The target is thiamine-phosphate synthase from Bacteroidota.

Target sequence: MKSLQGIYAVTDEVLTPKSTIVKQVEEALEAGAKVIQLRDKSSTDDELEPIAKSLQDLCDQKKATFFINDRVQLAKKIGADGVHVGFRDQTVKETREEVGEKMLIGVSCYGDIERAKQAVNDGADYVAFGAIYPSKTKPKADVVSKEIISKAKAELDVPICVIGGINRKNINEIVDFQPDLYALVSDIFESESIKKTVTELNKLISKSE

Starting binder sequence: MASSRLRRQDAIRRMYRYLKDSSDPRDRAKYAELDALFDALGDEGAPSDSDMDYLFDDGNYSDEARDLYDDYQNA

The two are predicted to dock like this:
Amino acid sequence: MKSLQGIYAVTDEVLTPKSTIVKQVEEALEAGAKVIQLRDKSSTDDELEPIAKSLQDLCDQKKATFFINDRVQLAKKIGADGVHVGFRDQTVKETREEVGEKMLIGVSCYGDIERAKQAVNDGADYVAFGAIYPSKTKPKADVVSKEIISKAKAELDVPICVIGGINRKNINEIVDFQPDLYALVSDIFESESIKKTVTELNKLISKSE
Amino acid sequence: MASSRLRRQDAIRRMYRYLKDSSDPRDRAKYAELDALFDALGDEGAPSDSDMDYLFDDGNYSDEARDLYDDYQNA
């Protein structure tokens, strides 16, 4: 079974345009990102499918875990390792019925431990909490206490992901709470060097070991 | 079972999905507003009660969408 731990690089259709996304993700993988999510809010599934297949092949080559965001049918069609669903998407139960027992399901739970408990009961393979820090890309997102991480680790039997405003300057503040996955978008894909950034992030999360 | 917060979240989700596919132009306009709010919140946020009140208190949507908004308000 592929890993659900470490640096979780999440794409963005502005920061990772179609013309460069494959190279950008390859650089993140070469530097040791363990999980990749294809997140694109503007393309059709048909437009995105060739990119999704290319990213899946790269992730398979690097033994990284590949998730499709939102697009349950696309994830099923290409046989992705997993699909991530949020507030606007199919429920965990609907998603499981669609994709079967093998595909991983990740669920956005924001700051809501009760939502996370329900998601795990319904068959989620990981749950995500955020936003941990304010973000200029998503300025209306509520900031969630890091203490939810410790509570979730104590109460849930699935990997815990953190997302939202995480970067090289603040990630060390999260490590002592022992999340399993650290999801980043802009600190990786807006950086001058994706490889150097992911390398540095990996060092920062390893120091508490 | 499900808390009031979880029931309200589910009602918002059902409303969003209904509005997206509605043939009523008033519902499509509300879909566009709600979708823009979700985009501003990102994957890390859910609409607050005040956000929902602001978008839906004017009543400018179909009876079917009103029934869904009533479910939200009663959750």

All structures and changes in binding described here are computational predictions, not laboratory measurements.

## Variant 1: A40Y

When A40Y is applied, contact with the target is expected to weaken. The binder's Ala40, in helix 2, only grazes the target loop at Lys138, Pro139 and Lys140. With tyrosine there, the binder has no reliable pose, so its new contacts cannot be read. A rigid aromatic ring may be hard to fit against this loop. The starting design remains the template, the best design so far and the basis for the next variant.

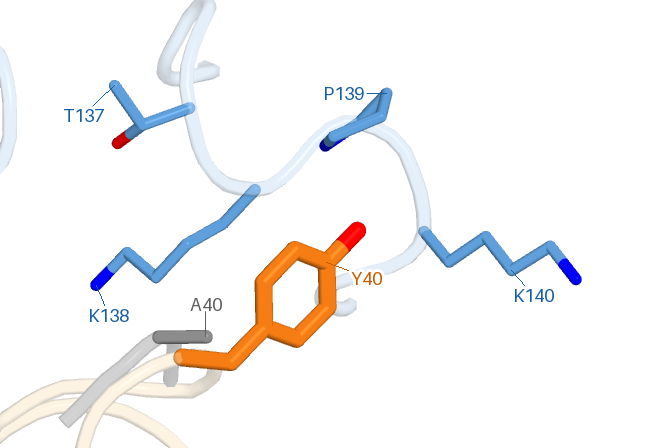
A40Y beside target Lys138, Pro139 and Lys140, with the old side chain in gray, the new one in orange and target residues in blue. Here and below, any dashes link polar atoms that lie close in one sampled model; only those that persist from model to model count as bonds in the text.

## Variant 2: R5A, D35E, E44M

For R5A, D35E and E44M together, the predicted outcome is a loss of affinity. In the template, Arg5 of helix 1 forms a salt bridge with target Asp112, and Asp35 of helix 2 forms one with target Arg88. Glu44, in the loop after helix 2, lies against target Gly130 and Ala131.

The substitutions remove two charges and lengthen the side chain carrying a third. No dependable pose emerges, and the loss cannot be assigned to any one change. The template stays.

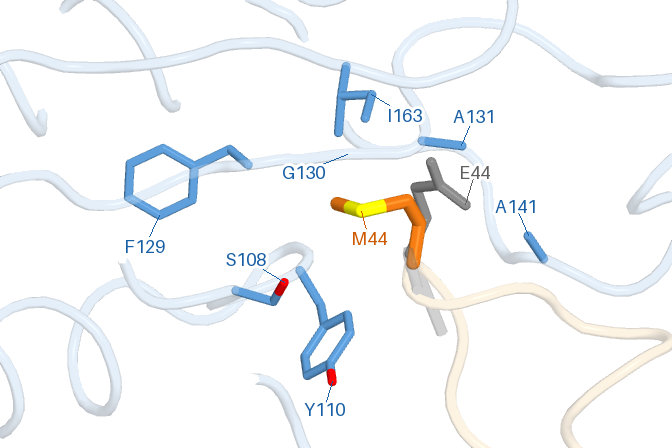
E44M with surrounding target residues, including Tyr110, Gly130, Ala131 and Ile163.

## Variant 3: M15V

The M15V variant is predicted to keep its affinity. Neither methionine nor valine at this helix 1 position makes a lasting contact with the target, which probably explains the tolerance. A salt bridge appears between binder Arg17 and target Glu94, but brings no clear benefit. Met15 is retained.

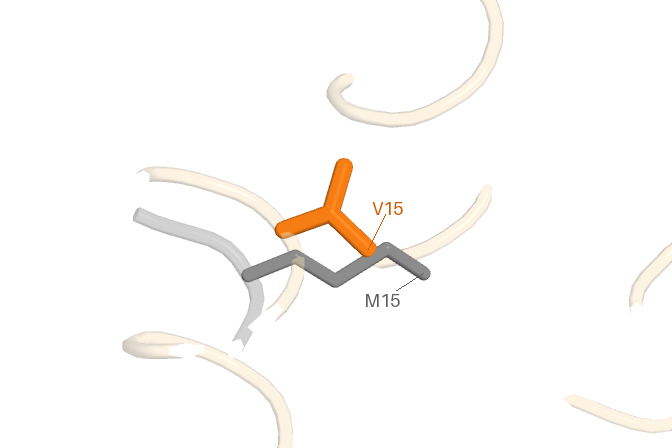
M15V, with no target residue near enough to be drawn.

## Variant 4: R13K, A46L

With R13K and A46L in place, the binder is predicted to outbind the template. Its Arg13, in helix 1, rested on target Thr91 and paired with Glu94. Lys13 instead lies against target Phe87 and hydrogen-bonds to the backbone of Phe87 and Asp89. In the binder's loop, Ala46 touched only target Phe87, whereas Leu46 also reaches Tyr110.

Elsewhere, binder Arg17 takes over the salt bridge with target Glu94, and binder Gln9 gains a hydrogen bond to target Arg115. A lysine amine suits backbone carbonyls and leucine suits aromatic rings, so either substitution could contribute. Both enter the template.

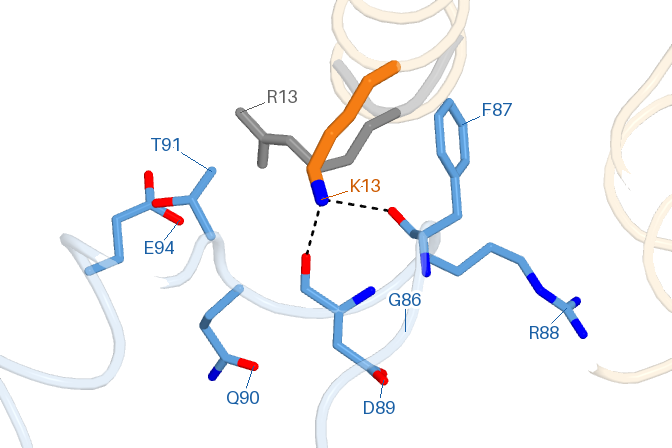
R13K beside the target stretch from Gly86 to Thr91, along with Glu94.

## Variant 5: R17H, E44D

When R17H and E44D are applied, the modelled interaction weakens sharply. The template's Arg17, in helix 1, pairs with target Glu94, while its Glu44 fits against target Gly130, Ala131 and Ile163. Histidine is shorter than arginine and mostly uncharged. Aspartate keeps glutamate's charge but holds it closer to the backbone, with less hydrocarbon available for packing.

The variant cannot be placed on the target with confidence, so either explanation is tentative. Neither substitution is kept.

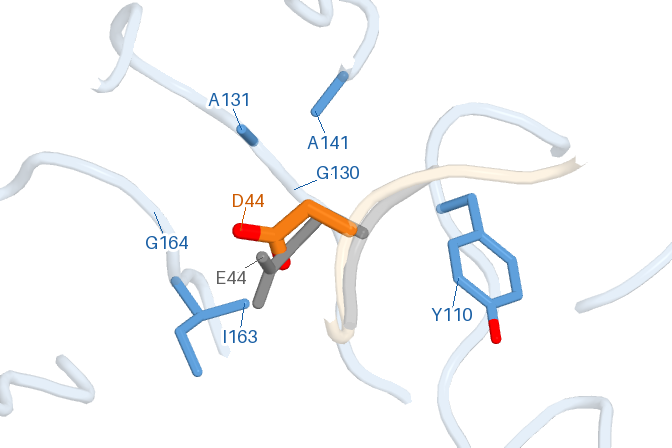
E44D among target residues including Gly130, Ala131, Ile163 and Gly164.

## Variant 6: F38V, L46Y

The predicted result of combining F38V with L46Y is lower affinity. In binder helix 2, Val38 still touches target Phe87 and Arg88, but offers less surface than phenylalanine did. Binder Tyr46 keeps leucine's contacts with target Phe87 and Tyr110 and extends to Arg115.

Other contacts shift too. The binder's Asp10 pairs with target Arg115, its Lys13 bonds to the backbone of target Gly86, and its Tyr16 meets target Phe87. However, binder Asp39 loses its salt bridge with target Arg88, and binder Glu44 leaves target Ile163. The new contacts may not make up for a poorer fit around the target's Phe87 and Arg88. The template is unchanged.

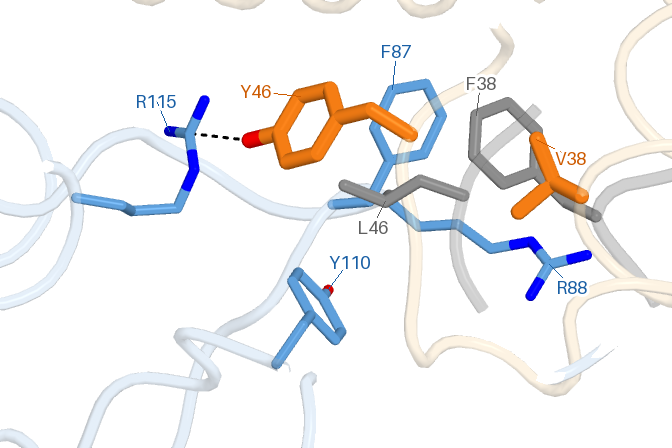
L46Y and F38V with target Phe87, Arg88, Tyr110 and Arg115.

## Variant 7: L41Y

The L41Y variant gains affinity in the prediction. Both leucine and tyrosine at this helix 2 position lie against target Lys140. A flat aromatic ring can support lysine's long hydrocarbon chain and interact favorably with its charge, which may explain the gain from an unchanged partner. Binder Lys13 also picks up a contact with target Thr91. Tyr41 is carried forward.

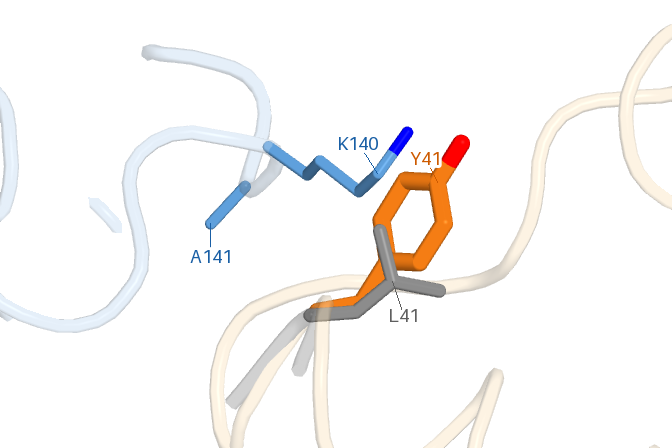
L41Y next to target Lys140 and Ala141.

## Variant 8: R17D, G45S

With R17D and G45S in place, the binder appears to match the template in computed affinity. Its Asp17 has no stable target contact, so the salt bridge to target Glu94 is gone. In the binder's loop, Gly45 only brushed target Tyr110 and Ala141, whereas Ser45 settles against Ala141 and hydrogen-bonds to the backbone of Asp142. Binder Lys13 and Glu44 lose touch with target Thr91 and Ile163, respectively.

Gains and losses may cancel. The Arg17 salt bridge seems dispensable here, which casts some suspicion on E44D in variant 5. The template keeps Arg17 and Gly45.

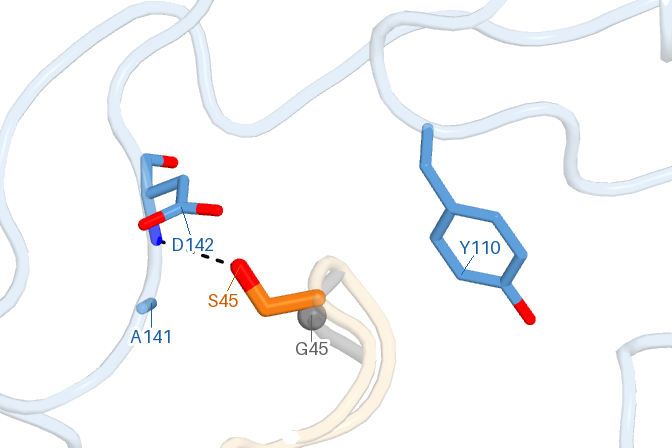
G45S with target Tyr110, Ala141 and Asp142.

## Variant 9: Y16Q, D35W, D39T

When Y16Q, D35W and D39T are applied, binding is expected to weaken greatly. All three original residues engage target Arg88. The binder's Tyr16 rests against it from helix 1, while its Asp35 and Asp39 form salt bridges from helix 2. These aspartates also make backbone hydrogen bonds with target Arg88 and Lys138, respectively.

The variant removes the ring and both negative charges, adds a bulky tryptophan, and yields no trustworthy pose. This suggests that the group around target Arg88 matters, without showing which member matters most. All three substitutions are discarded.

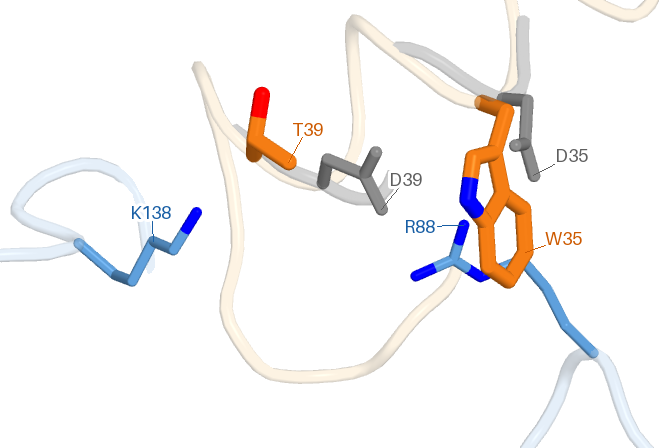
D39T and D35W near target Arg88 and Lys138, with the variant superimposed on the template's pose.

## Variant 10: A2P

For A2P, the prediction is essentially no change in affinity. Position 2 lies in the binder's N-terminal loop, where neither residue contacts the target consistently. Proline restricts the backbone, but this probably matters little so close to the chain's end. Ala2 stays.

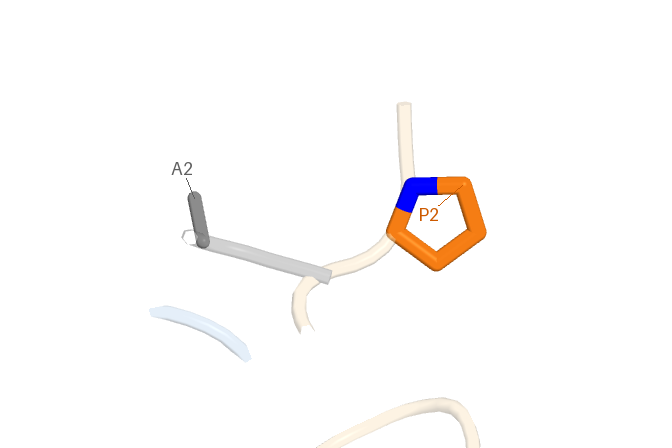
A2P, with the template superimposed on the variant's pose and no target residue close enough to show.

## Variant 11: R5Q, L6K, A40E

The variant carrying R5Q, L6K and A40E is predicted to lose affinity. In binder helix 1, Gln5 barely reaches target Asp112, with which arginine formed a salt bridge. Leu6 sat against target Glu114 and Arg115, but Lys6 finds no steady partner. The binder's Gln9 also loses its hydrogen bond to target Asp112, and its Lys13 leaves target Thr91.

In helix 2, Glu40 replaces alanine's marginal contacts with a salt bridge to target Lys140. The loosening of helix 1 plausibly outweighs this addition. The template stands.

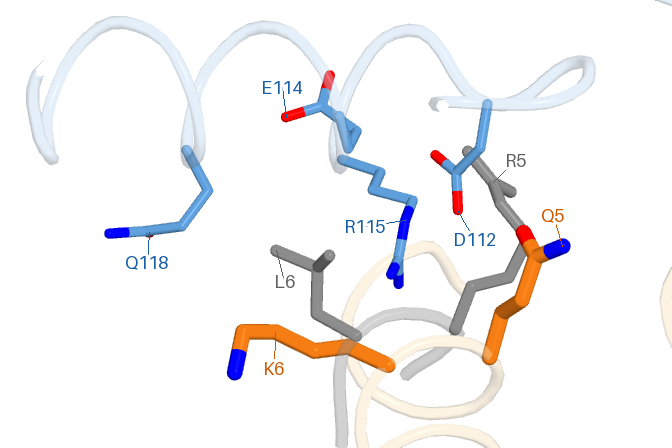
L6K and R5Q facing target Asp112, Glu114, Arg115 and Gln118.

## Variant 12: I12L, A40E, S48K

With I12L, A40E and S48K in place, the binder is expected to bind more tightly than the template. Leu12 in helix 1 preserves isoleucine's contact with target Phe87. Binder Glu40 again pairs with target Lys140. In the binder's loop, Ser48 had no regular partner, but Lys48 forms a salt bridge with target Asp142.

Complementing two nearby target charges is a plausible source of the gain, though no substitution is isolated. The recurrence of Glu40 suggests that the trouble in variant 11 lay in helix 1. All three substitutions join the template.

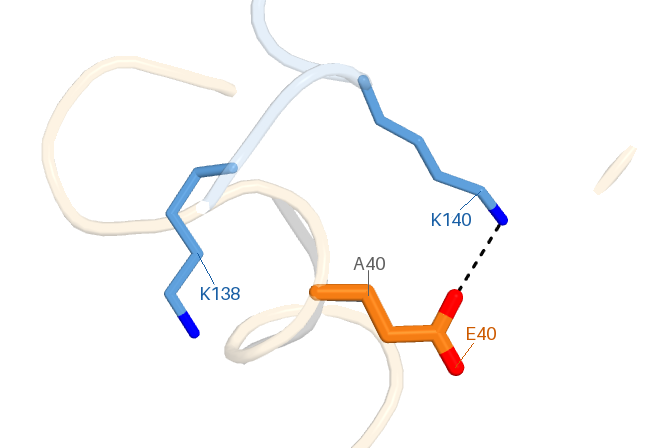
A40E beside target Lys138 and Lys140.

## Variant 13: Q9N, Y31F, M52V

When Q9N, Y31F and M52V are applied, the modelled binding strengthens. The shorter Asn9 in helix 1 still touches target Phe87 but gives up glutamine's hydrogen bonds to target Asp112 and Arg115. Binder Lys13 loses its contact with target Thr91. Positions 31 and 52, in binder helices 2 and 3, make no persistent target contact before or after.

The contacts do not explain this improvement, which might arise within the binder's own fold. This variant becomes the template.

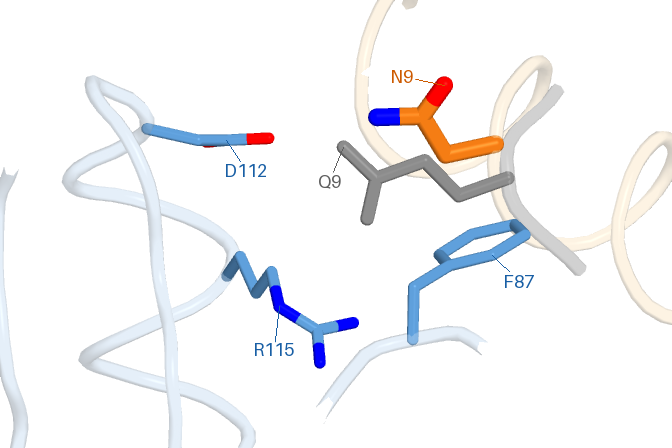
Q9N with target Phe87, Asp112 and Arg115.

## Variant 14: D51E

The computed outcome for D51E is about the same affinity. Aspartate and glutamate at this helix 3 position both form a salt bridge with target Lys140. The flexible lysine can probably accommodate either length. Asp51 is retained.

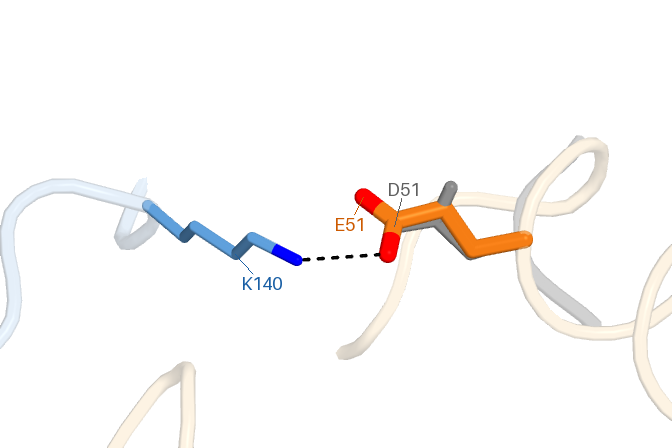
D51E and target Lys140.

## Variant 15: D39E, E44T, L46M

The variant with D39E, E44T and L46M is predicted to hold its affinity. Binder Glu39 preserves the salt bridge with target Arg88 and the backbone hydrogen bond with target Lys138. Binder Met46, like leucine, lies against target Phe87 and Tyr110. Binder Thr44 lacks the salt bridge that Glu44 makes with target Arg39 in this template, but keeps the contact with target Ala131 and adds Ile163. The backbone hydrogen bond between binder Asp35 and target Arg88 is lost.

Packing may offset the missing polar contacts, and a charge at position 44 appears optional. None of these substitutions is adopted.

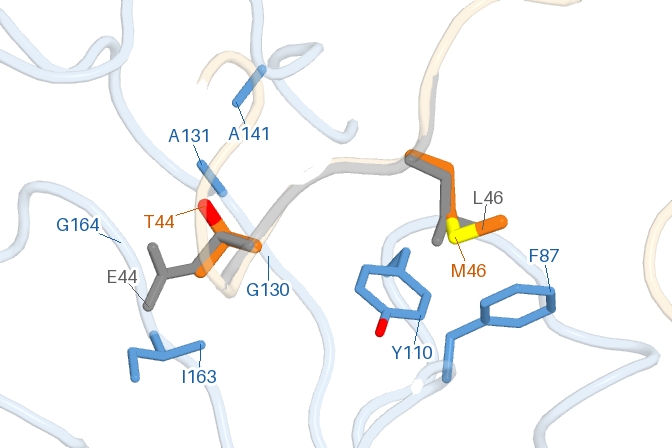
E44T and L46M among target residues including Phe87, Tyr110, Ala131 and Ile163.

## What the target favors

The best design overall is variant 13, which carries Q9N, I12L, R13K, Y31F, A40E, L41Y, A46L, S48K and M52V. It has a confidently modelled interface and is predicted to bind far better than the starting design.

Final binder sequence: MASSRLRRNDALKRMYRYLKDSSDPRDRAKFAELDALFDEYGDEGLPKDSDVDYLFDDGNYSDEARDLYDDYQNA

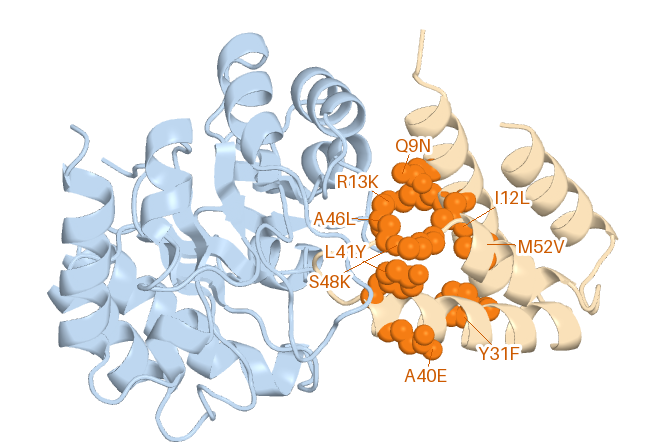
The final complex, with the target in pale blue, the binder in pale orange and side chains that differ from the start as orange spheres.

The predictions favor nonpolar packing around target Phe87, supplied by binder Leu12, Phe38 and Leu46, with methionine also tolerated at 46. Binder Asn9 and Lys13 add to this patch, and the lysine bonds to the target's backbone. Target Arg88 is best served by the ring of binder Tyr16 and acids at 35 and 39.

Target Lys140 favors an aromatic residue at binder position 41 and acids at 40 and 51. Binder Lys48 complements target Asp142, binder Asp43 pairs with target Arg39 and Lys41, and binder Leu6 covers target Glu114 and Arg115. Position 44 accepts glutamate or threonine against target Ala131.

The predictions argue against tyrosine at binder position 40 and against stripping away the partners of target Arg88. Other changes to avoid, though tried only in combination, are replacing Arg5 and Leu6 together, pairing a small residue at 38 with tyrosine at 46, and placing aspartate or methionine at 44.